Tracing mutations in an antibody Fv against a Bradyrhizobium protein

The target is a muconolactone isomerase domain-containing protein from Bradyrhizobium, possibly a single domain of it: MKVIAIGNIGKAPTPEQRQQIMPREVPATLKLYLDGKIEQFWFRQDKPGVVFLMNVESLEQAKATVDALPLVTDGFATYELMQVGPLAPLGMLIQGK

The starting Fv, with its VH and VL chains: VH: EVQLQESGAELMKPGASVKISCKATGYNFLSYFLEWIKQRPGHSLEWIGEIFPMVGLAYYNEKVKGKVTFTADASSNTAYMQLSSLTSEDSAVYYCARFTPDRDYWGQGTTLTVSS VL: DIELTQSPATLSVTPGDSVSLSCRASQSVEDILHWYQQKSHESPRLLIKYATELQSGIPSRFSGSGSGTDFTLSINSVETEDFGVYFCQQSLSSPLTFGGGTKLDIK

Predicted starting complex, target first:
Amino acid sequence: MKVIAIGNIGKAPTPEQRQQIMPREVPATLKLYLDGKIEQFWFRQDKPGVVFLMNVESLEQAKATVDALPLVTDGFATYELMQVGPLAPLGMLIQGK
Amino acid sequence: EVQLQESGAELMKPGASVKISCKATGYNFLSYFLEWIKQRPGHSLEWIGEIFPMVGLAYYNEKVKGKVTFTADASSNTAYMQLSSLTSEDSAVYYCARFTPDRDYWGQGTTLTVSS
Amino acid sequence: DIELTQSPATLSVTPGDSVSLSCRASQSVEDILHWYQQKSHESPRLLIKYATELQSGIPSRFSGSGSGTDFTLSINSVETEDFGVYFCQQSLSSPLTFGGGTKLDIK
């Protein structure tokens, strides 16, 4: 299933905190990408944070996956999850509707 | 061994733009912030800002707003700092650096001279 | 911005003397203050991290003390290779800032 994970940074990490967190956050995120659980990721342009397009088995798995990231466990980030799927009209066009 | 190798000295005219490079070896370039520091002759060190190369996340000193742009090229393990609309105030040595809890790594410095 | 004020601006000593260099912050930087040495035409060299932590390869005659707003770099029995400029730097708050430096000269 596809899930959009919208990341929010509550309290910005200090320079010292980001230097200690990002070396853990980056490998963890890259592993999720290489494992196929994150298909795409973006920086938000409206406020600090990231957006993931996830490919997971369930909404519960999506939540467990993002909640294990260092930015979340260290209290700097939270994620809003939204299950998504193909637009129904596009599926009808492929079927010759 | 961690090394930061900067590009060679630059002699530029006022109003031009220049791009200074910093090639990183001996560590995972994408996984650490890279710092840029300016030192004018006879002056202290001034932090310009930093970039996190994996995602292009940059933090700039407010004093360089609109003057400086950071980029990074993952395929070459190279960070870049572009300075625009050069003036004599931009004449300085520019360092790239990587700060860690245990130690720091510094490039050799790039001397920029802006001659009017 | 957190301003770091170093004193004295210049310190002239004879090799073998012991010296103390001061760094004062405009607001608390906790212990997130670092000391660098810079010799002419060279990149800065980290001496002390987190106010008191002597870096690997740095002689034990160097030491750091202080917290909050007042910090000291001490050099016991200055050697000829110690002449140069010394900077303090804070990394608690963005932007990162450096002090104006103390030049250690031979008398």

The site is mostly helical, centred on the stretch from target P15 to V26, with target F43 contributed by a strand. At the outset, VL I32, Y50 and S91 surround target E16, and VL L96 rests against target P15. VH E50 forms a salt bridge with target R18, which also lies against VH F33 and Y59. VH Y32, F33, F52 and M54 cover target M22, P23 and V26 between them, while VH V55 and L57 reach target F43.

Every structure and every statement about binding here comes from computation, not measurement. Residues are numbered sequentially along each chain, not by an antibody numbering scheme. Each step is compared with the parent sequence, meaning the best design up to that point.

1. VH F52->E with VL L96->D is predicted to diminish binding sharply. In the parent sequence, VH F52 lies against target M22 and V26, and VL L96 against target P15. The variant cannot be placed on the target with confidence, so its contacts are unknown. Both mutations bring a carboxylate to a nonpolar surface, where shedding water would probably cost more than it returns.

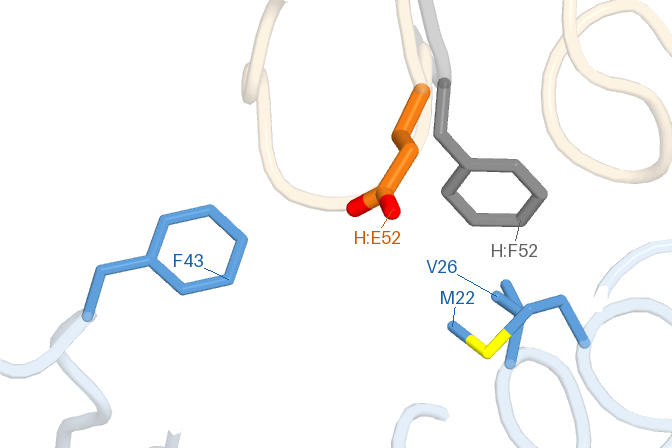
VH F52->E beside target M22, V26 and F43, with the variant overlaid on the parent's pose, the old side chain gray, the new one orange and target residues blue. Here and below, any dashes link polar atoms that lie close in one sampled model; the discussion ignores those that don't recur across predictions.

2. The calculation strongly disfavors VH F33->L with VH V55->D. VH F33 spreads its ring over target R18 and M22, and VH V55 touches target F43. No reliable model of the variant's complex emerges. Leucine keeps the hydrophobicity but loses the flat face, and aspartate is a poor partner for a phenyl ring, so either could be responsible.

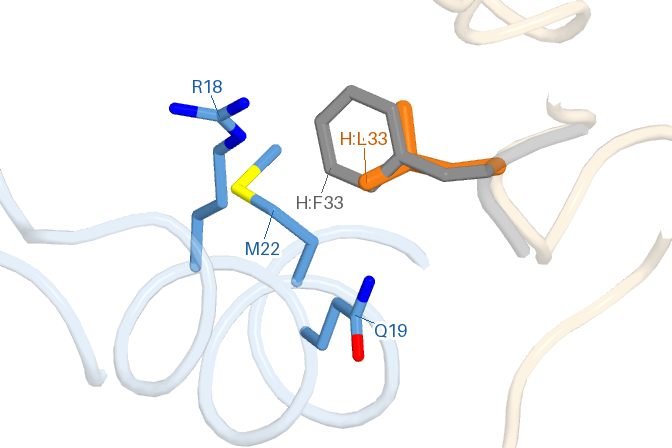
VH F33->L near target R18, Q19 and M22, overlaid on the parent's pose.

3. For VH F33->W, VH F52->M and VL L92->M, the predicted effect is strongly negative. The two phenylalanines share target M22, whereas VL L92 only grazes target T14 and P15. The variant's position is uncertain. Although all the replacements are hydrophobic, a bulkier ring and a flexible chain may fail to reproduce the fit around the helix.

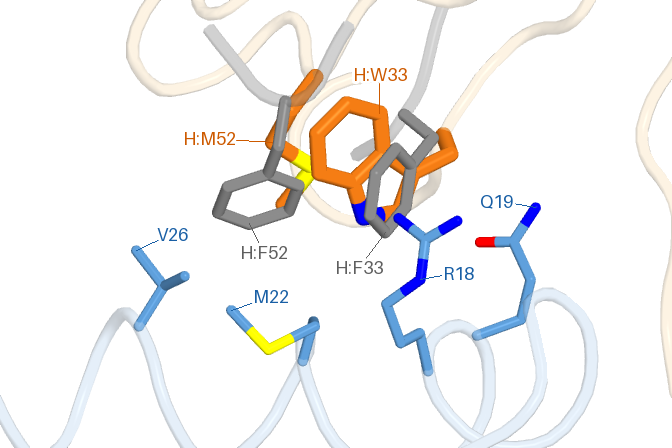
VH F33->W and F52->M with target R18, Q19, M22 and V26.

4. VH L57->K with VL S93->P is predicted to diminish binding. VH L57 contacts target F43, and VL S93 skims target P15; where their replacements sit cannot be modelled dependably. Lysine brings a charge to a nonpolar contact, and proline restricts the backbone of CDR-L3, but their effects cannot be separated.

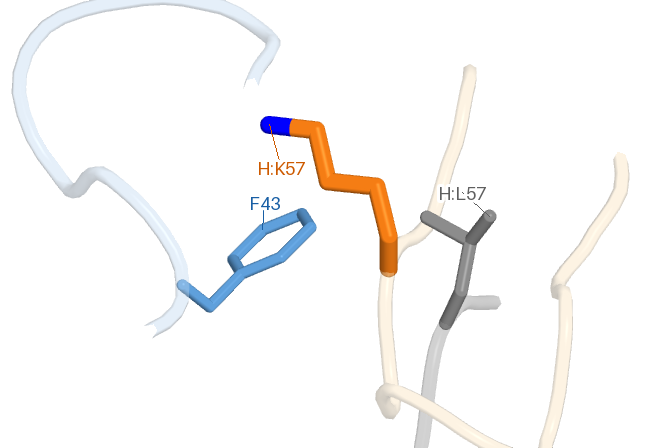
VH L57->K with target F43.

5. VH E35->G with VL Y50->R leaves predicted binding about the same. VL Y50 lies against target E16 and hydrogen-bonds to it. The arginine forms a salt bridge there instead, and VL H34 gains a hydrogen bond to the same glutamate. Glycine gives up the faint contact of VH E35 with target Q19. A salt bridge that replaces a useful contact need not be a net gain, and the parent sequence stays.

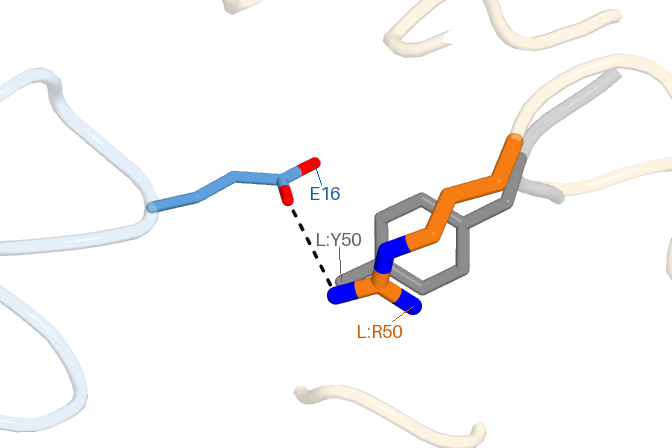
VL Y50->R beside target E16, with the old binder overlaid on the new pose.

6. VH F33->Y, VH F52->V and VL Y50->M are together heavily disfavored by the calculation. The original rings meet target R18, M22, V26 and E16, and the variant finds no trustworthy placement. Tyrosine adds only a hydroxyl at VH 33, but valine has much less reach at VH 52, and methionine cannot repeat the hydrogen bond made by the VL Y50 hydroxyl. This step therefore says little about tyrosine alone.

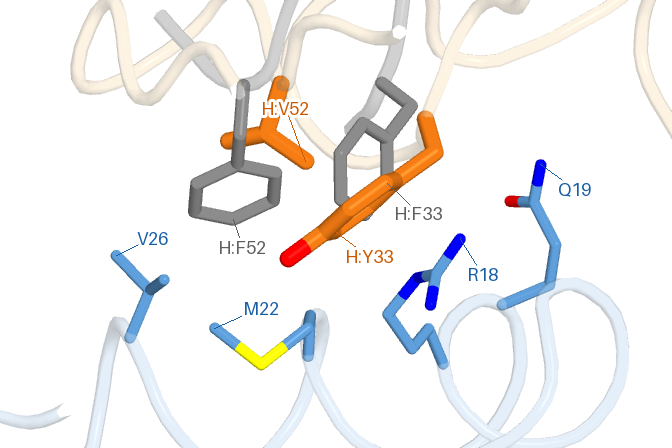
VH F33->Y and F52->V with target R18, Q19, M22 and V26.

7. The predicted effect of VH E35->I, VH L57->V and VL I32->L is roughly neutral. VH 35 still brushes target Q19, and VL 32 still leans on target E16. The shorter VH V57 loses steady contact with target F43, while VH E50 gains a hydrogen bond to target Q19. The F43 contact may be dispensable, or the changes may offset each other. None is carried forward.

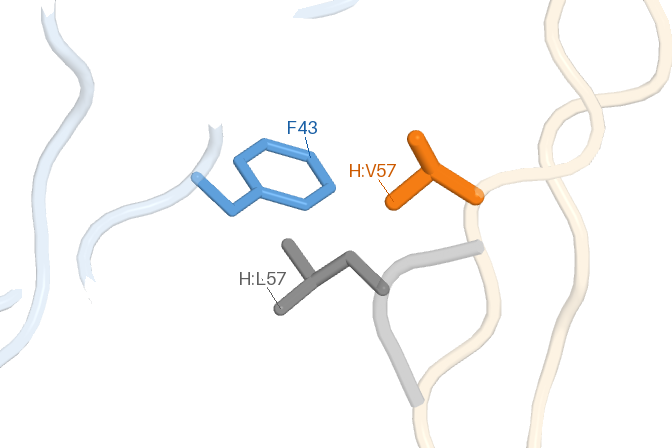
VH L57->V with target F43.

8. VH V55->I with VL L92->N is predicted to boost binding. The isoleucine, one carbon larger, settles against target V26, whereas the valine contacted target F43. VL 92 remains at the fringe of target T14 and P15, but nearby VL S91 gains a backbone-to-backbone hydrogen bond with target E16, and VL S94 now meets target P15. Better nonpolar packing and a better-seated CDR-L3 are both plausible causes. This variant becomes the parent sequence.

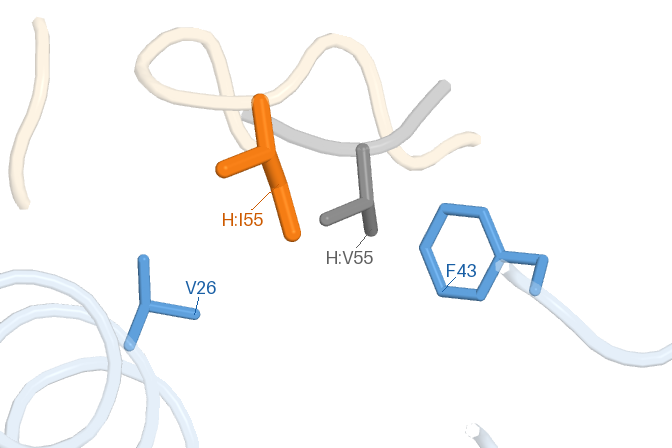
VH V55->I with target V26 and F43.

9. VH F33->V, VH E35->K and VL S94->E have a large negative predicted effect. In the current parent, VH F33 spans target R18, Q19 and M22, VH E35 hydrogen-bonds to target Q19, and VL S94 sits against target P15. The variant's model is too uncertain to read. Valine could cover little of that surface, and lysine reverses a charge beside it, so the glutamate cannot be judged separately.

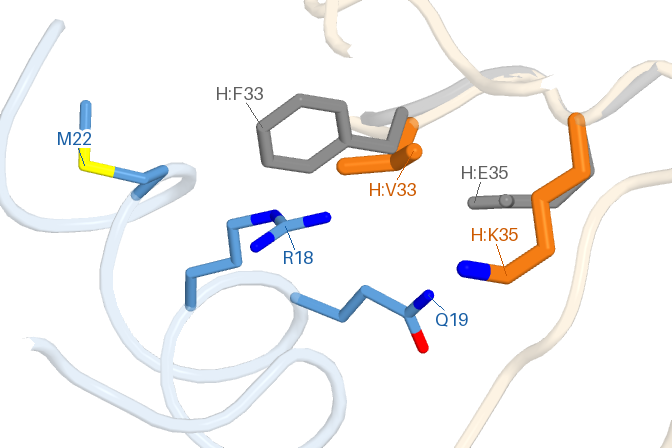
VH F33->V and E35->K near target R18, Q19 and M22, overlaid on the parent's pose.

10. Predicted binding falls steeply with VH E50->L and VH L57->A. VH E50 both pairs with target R18 and hydrogen-bonds to target Q19, and leucine can do neither. Alanine shortens the side chain facing target F43. No credible complex is obtained, but since step 7 tolerates losing the F43 contact, the missing glutamate is the likelier cause.

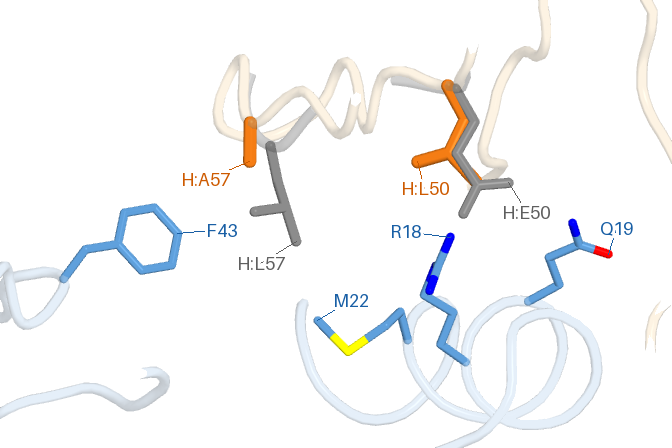
VH E50->L and L57->A near target R18, Q19, M22 and F43, overlaid on the parent's pose.

11. VH S31->L with VH E35->L is favored by the calculation. The serine hardly reaches target P23, while the leucine rests on target P27, extending nonpolar contact one turn along the helix. VH 35 gives up its hydrogen bond to target Q19 and keeps only a light touch, and VL H34 gains a hydrogen bond to target E16. The new proline contact may help, as may removing a charge that could be partly buried. Both mutations enter the parent sequence.

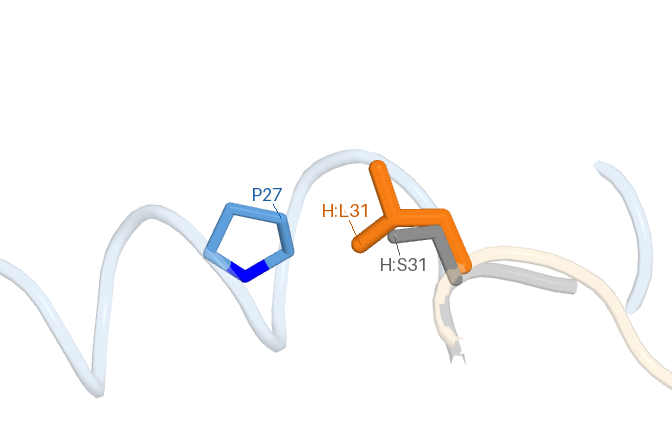
VH S31->L with target P27.

12. With VH D102->G and VL S94->D, the calculation finds little difference. VH 102 has no lasting target contact in either form. VL D94 keeps the contact with target P15 and adds a salt bridge to target R18, but VH Y32 loses its contact with target P23. The gain and loss may cancel, and the parent sequence is retained.

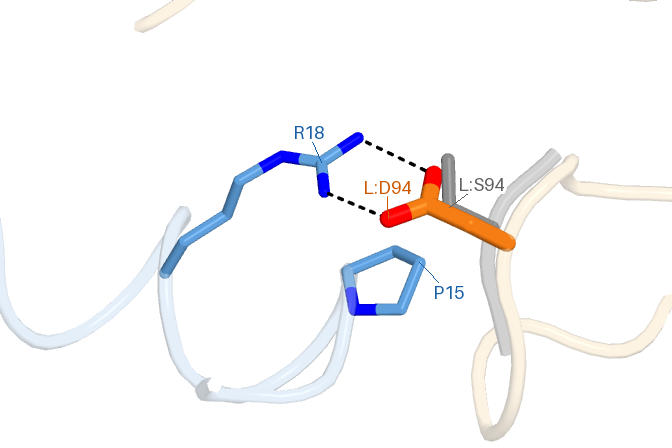
VL S94->D with target P15 and R18.

13. VH Y32->I with VH L57->Y has a negative predicted effect. VH Y32 lies against target P23, a common pairing of an aromatic ring with proline, and isoleucine fails to hold that contact. VH Y57 meets target F43 as leucine does. The lost proline contact is the visible suspect, although step 12 loses it without a net penalty, so the larger residue at VH 57 may also contribute.

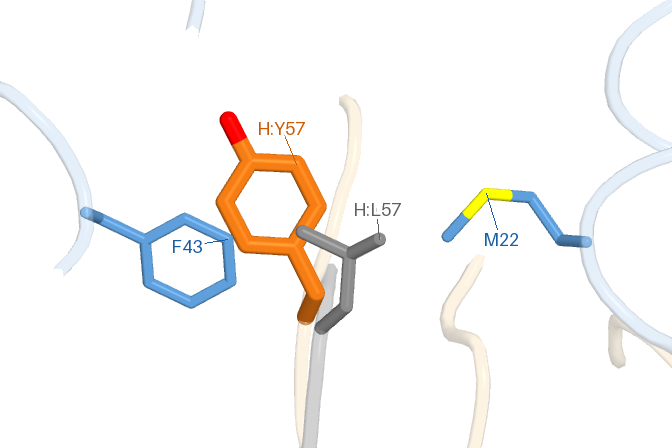
VH L57->Y with target M22 and F43.

14. VH E50->W with VH P101->V is predicted to diminish binding greatly. Tryptophan puts a bulky, uncharged ring in place of the partner of target R18 and Q19. Valine replaces a proline that touches target Q20 and probably stiffens CDR-H3. The variant has no well-defined placement. The result echoes step 10, though neither step isolates VH 50.

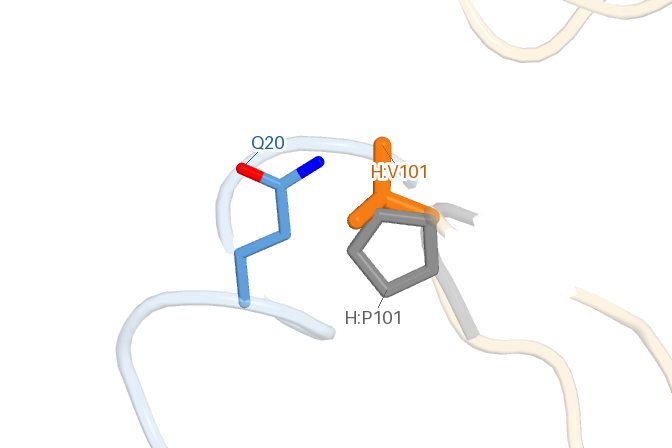
VH P101->V near target Q20, overlaid on the parent's pose.

15. The calculation disfavors VH Y59->H with VL N92->L, which restores the starting residue at VL 92. Histidine stays against target R18 and adds a hydrogen bond to it, while VL 92 remains marginal to target T14 and P15. Elsewhere, the hydrogen bonds from VH E50 to target Q19 and from VL H34 to target E16 disappear. The local gain seems to be outweighed by losses in the surrounding polar network.

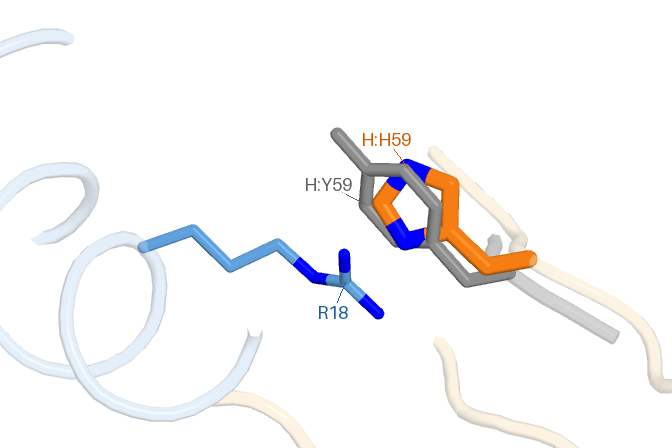
VH Y59->H with target R18.

16. For VL S91->A, S94->D and L96->I, the predicted effect is positive. Alanine loses the serine's side-chain hydrogen bond to target E16, but stays against that residue and keeps the backbone hydrogen bond. VL D94 again bridges to target R18, and both it and VL I96 contact target P15. VH E50 also fits more closely against target Q19. Because VL S94->D gives no net gain in step 12, its value may depend on the accompanying mutations, or these may supply the benefit themselves. All three are kept.

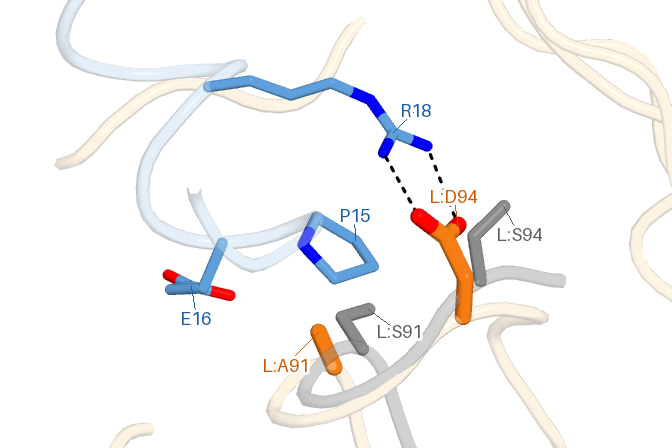
VL S91->A and S94->D with target P15, E16 and R18.

The variant from step 16 is the best overall, with a confidently modelled interface and much better predicted binding than the starting Fv. It carries VH S31->L, E35->L and V55->I, together with VL S91->A, L92->N, S94->D and L96->I.

The final sequence: VH: EVQLQESGAELMKPGASVKISCKATGYNFLLYFLLWIKQRPGHSLEWIGEIFPMIGLAYYNEKVKGKVTFTADASSNTAYMQLSSLTSEDSAVYYCARFTPDRDYWGQGTTLTVSS VL: DIELTQSPATLSVTPGDSVSLSCRASQSVEDILHWYQQKSHESPRLLIKYATELQSGIPSRFSGSGSGTDFTLSINSVETEDFGVYFCQQANSDPITFGGGTKLDIK

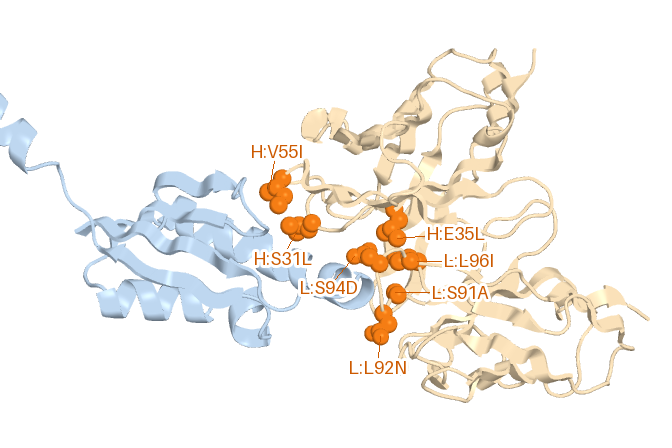
The whole final complex, with the target pale blue, the Fv pale orange and the side chains that differ from the start as orange spheres.

Against this target, the predictions favor nonpolar coverage of the helical face formed by target M22, P23, V26, P27 and L30. Phenylalanines at VH 33 and 52 form the centre, flanked by VH Y32 and aliphatic or methionine side chains at VH 31, 54 and 55. Contact with target F43 appears less important, and VH 35 does not seem to need a charge.

At the polar end, the predictions favor a carboxylate at VH 50 for target R18 and Q19, with VH Y59 alongside the arginine and room for a second carboxylate at VL 94. Target E16 is served by hydrogen bonds from VL H34, VL Y50 and the backbone of a small residue at VL 91, with VL I32 against it. Target P15 suits a branched hydrophobic residue at VL 96.

The predictions argue against replacing VH F33, F52 or E50, and against bringing charges to the nonpolar contacts, though each of these changes is seen only in combination with others. They favor a new hydrogen bond or salt bridge only when the rest of the interface holds together around it.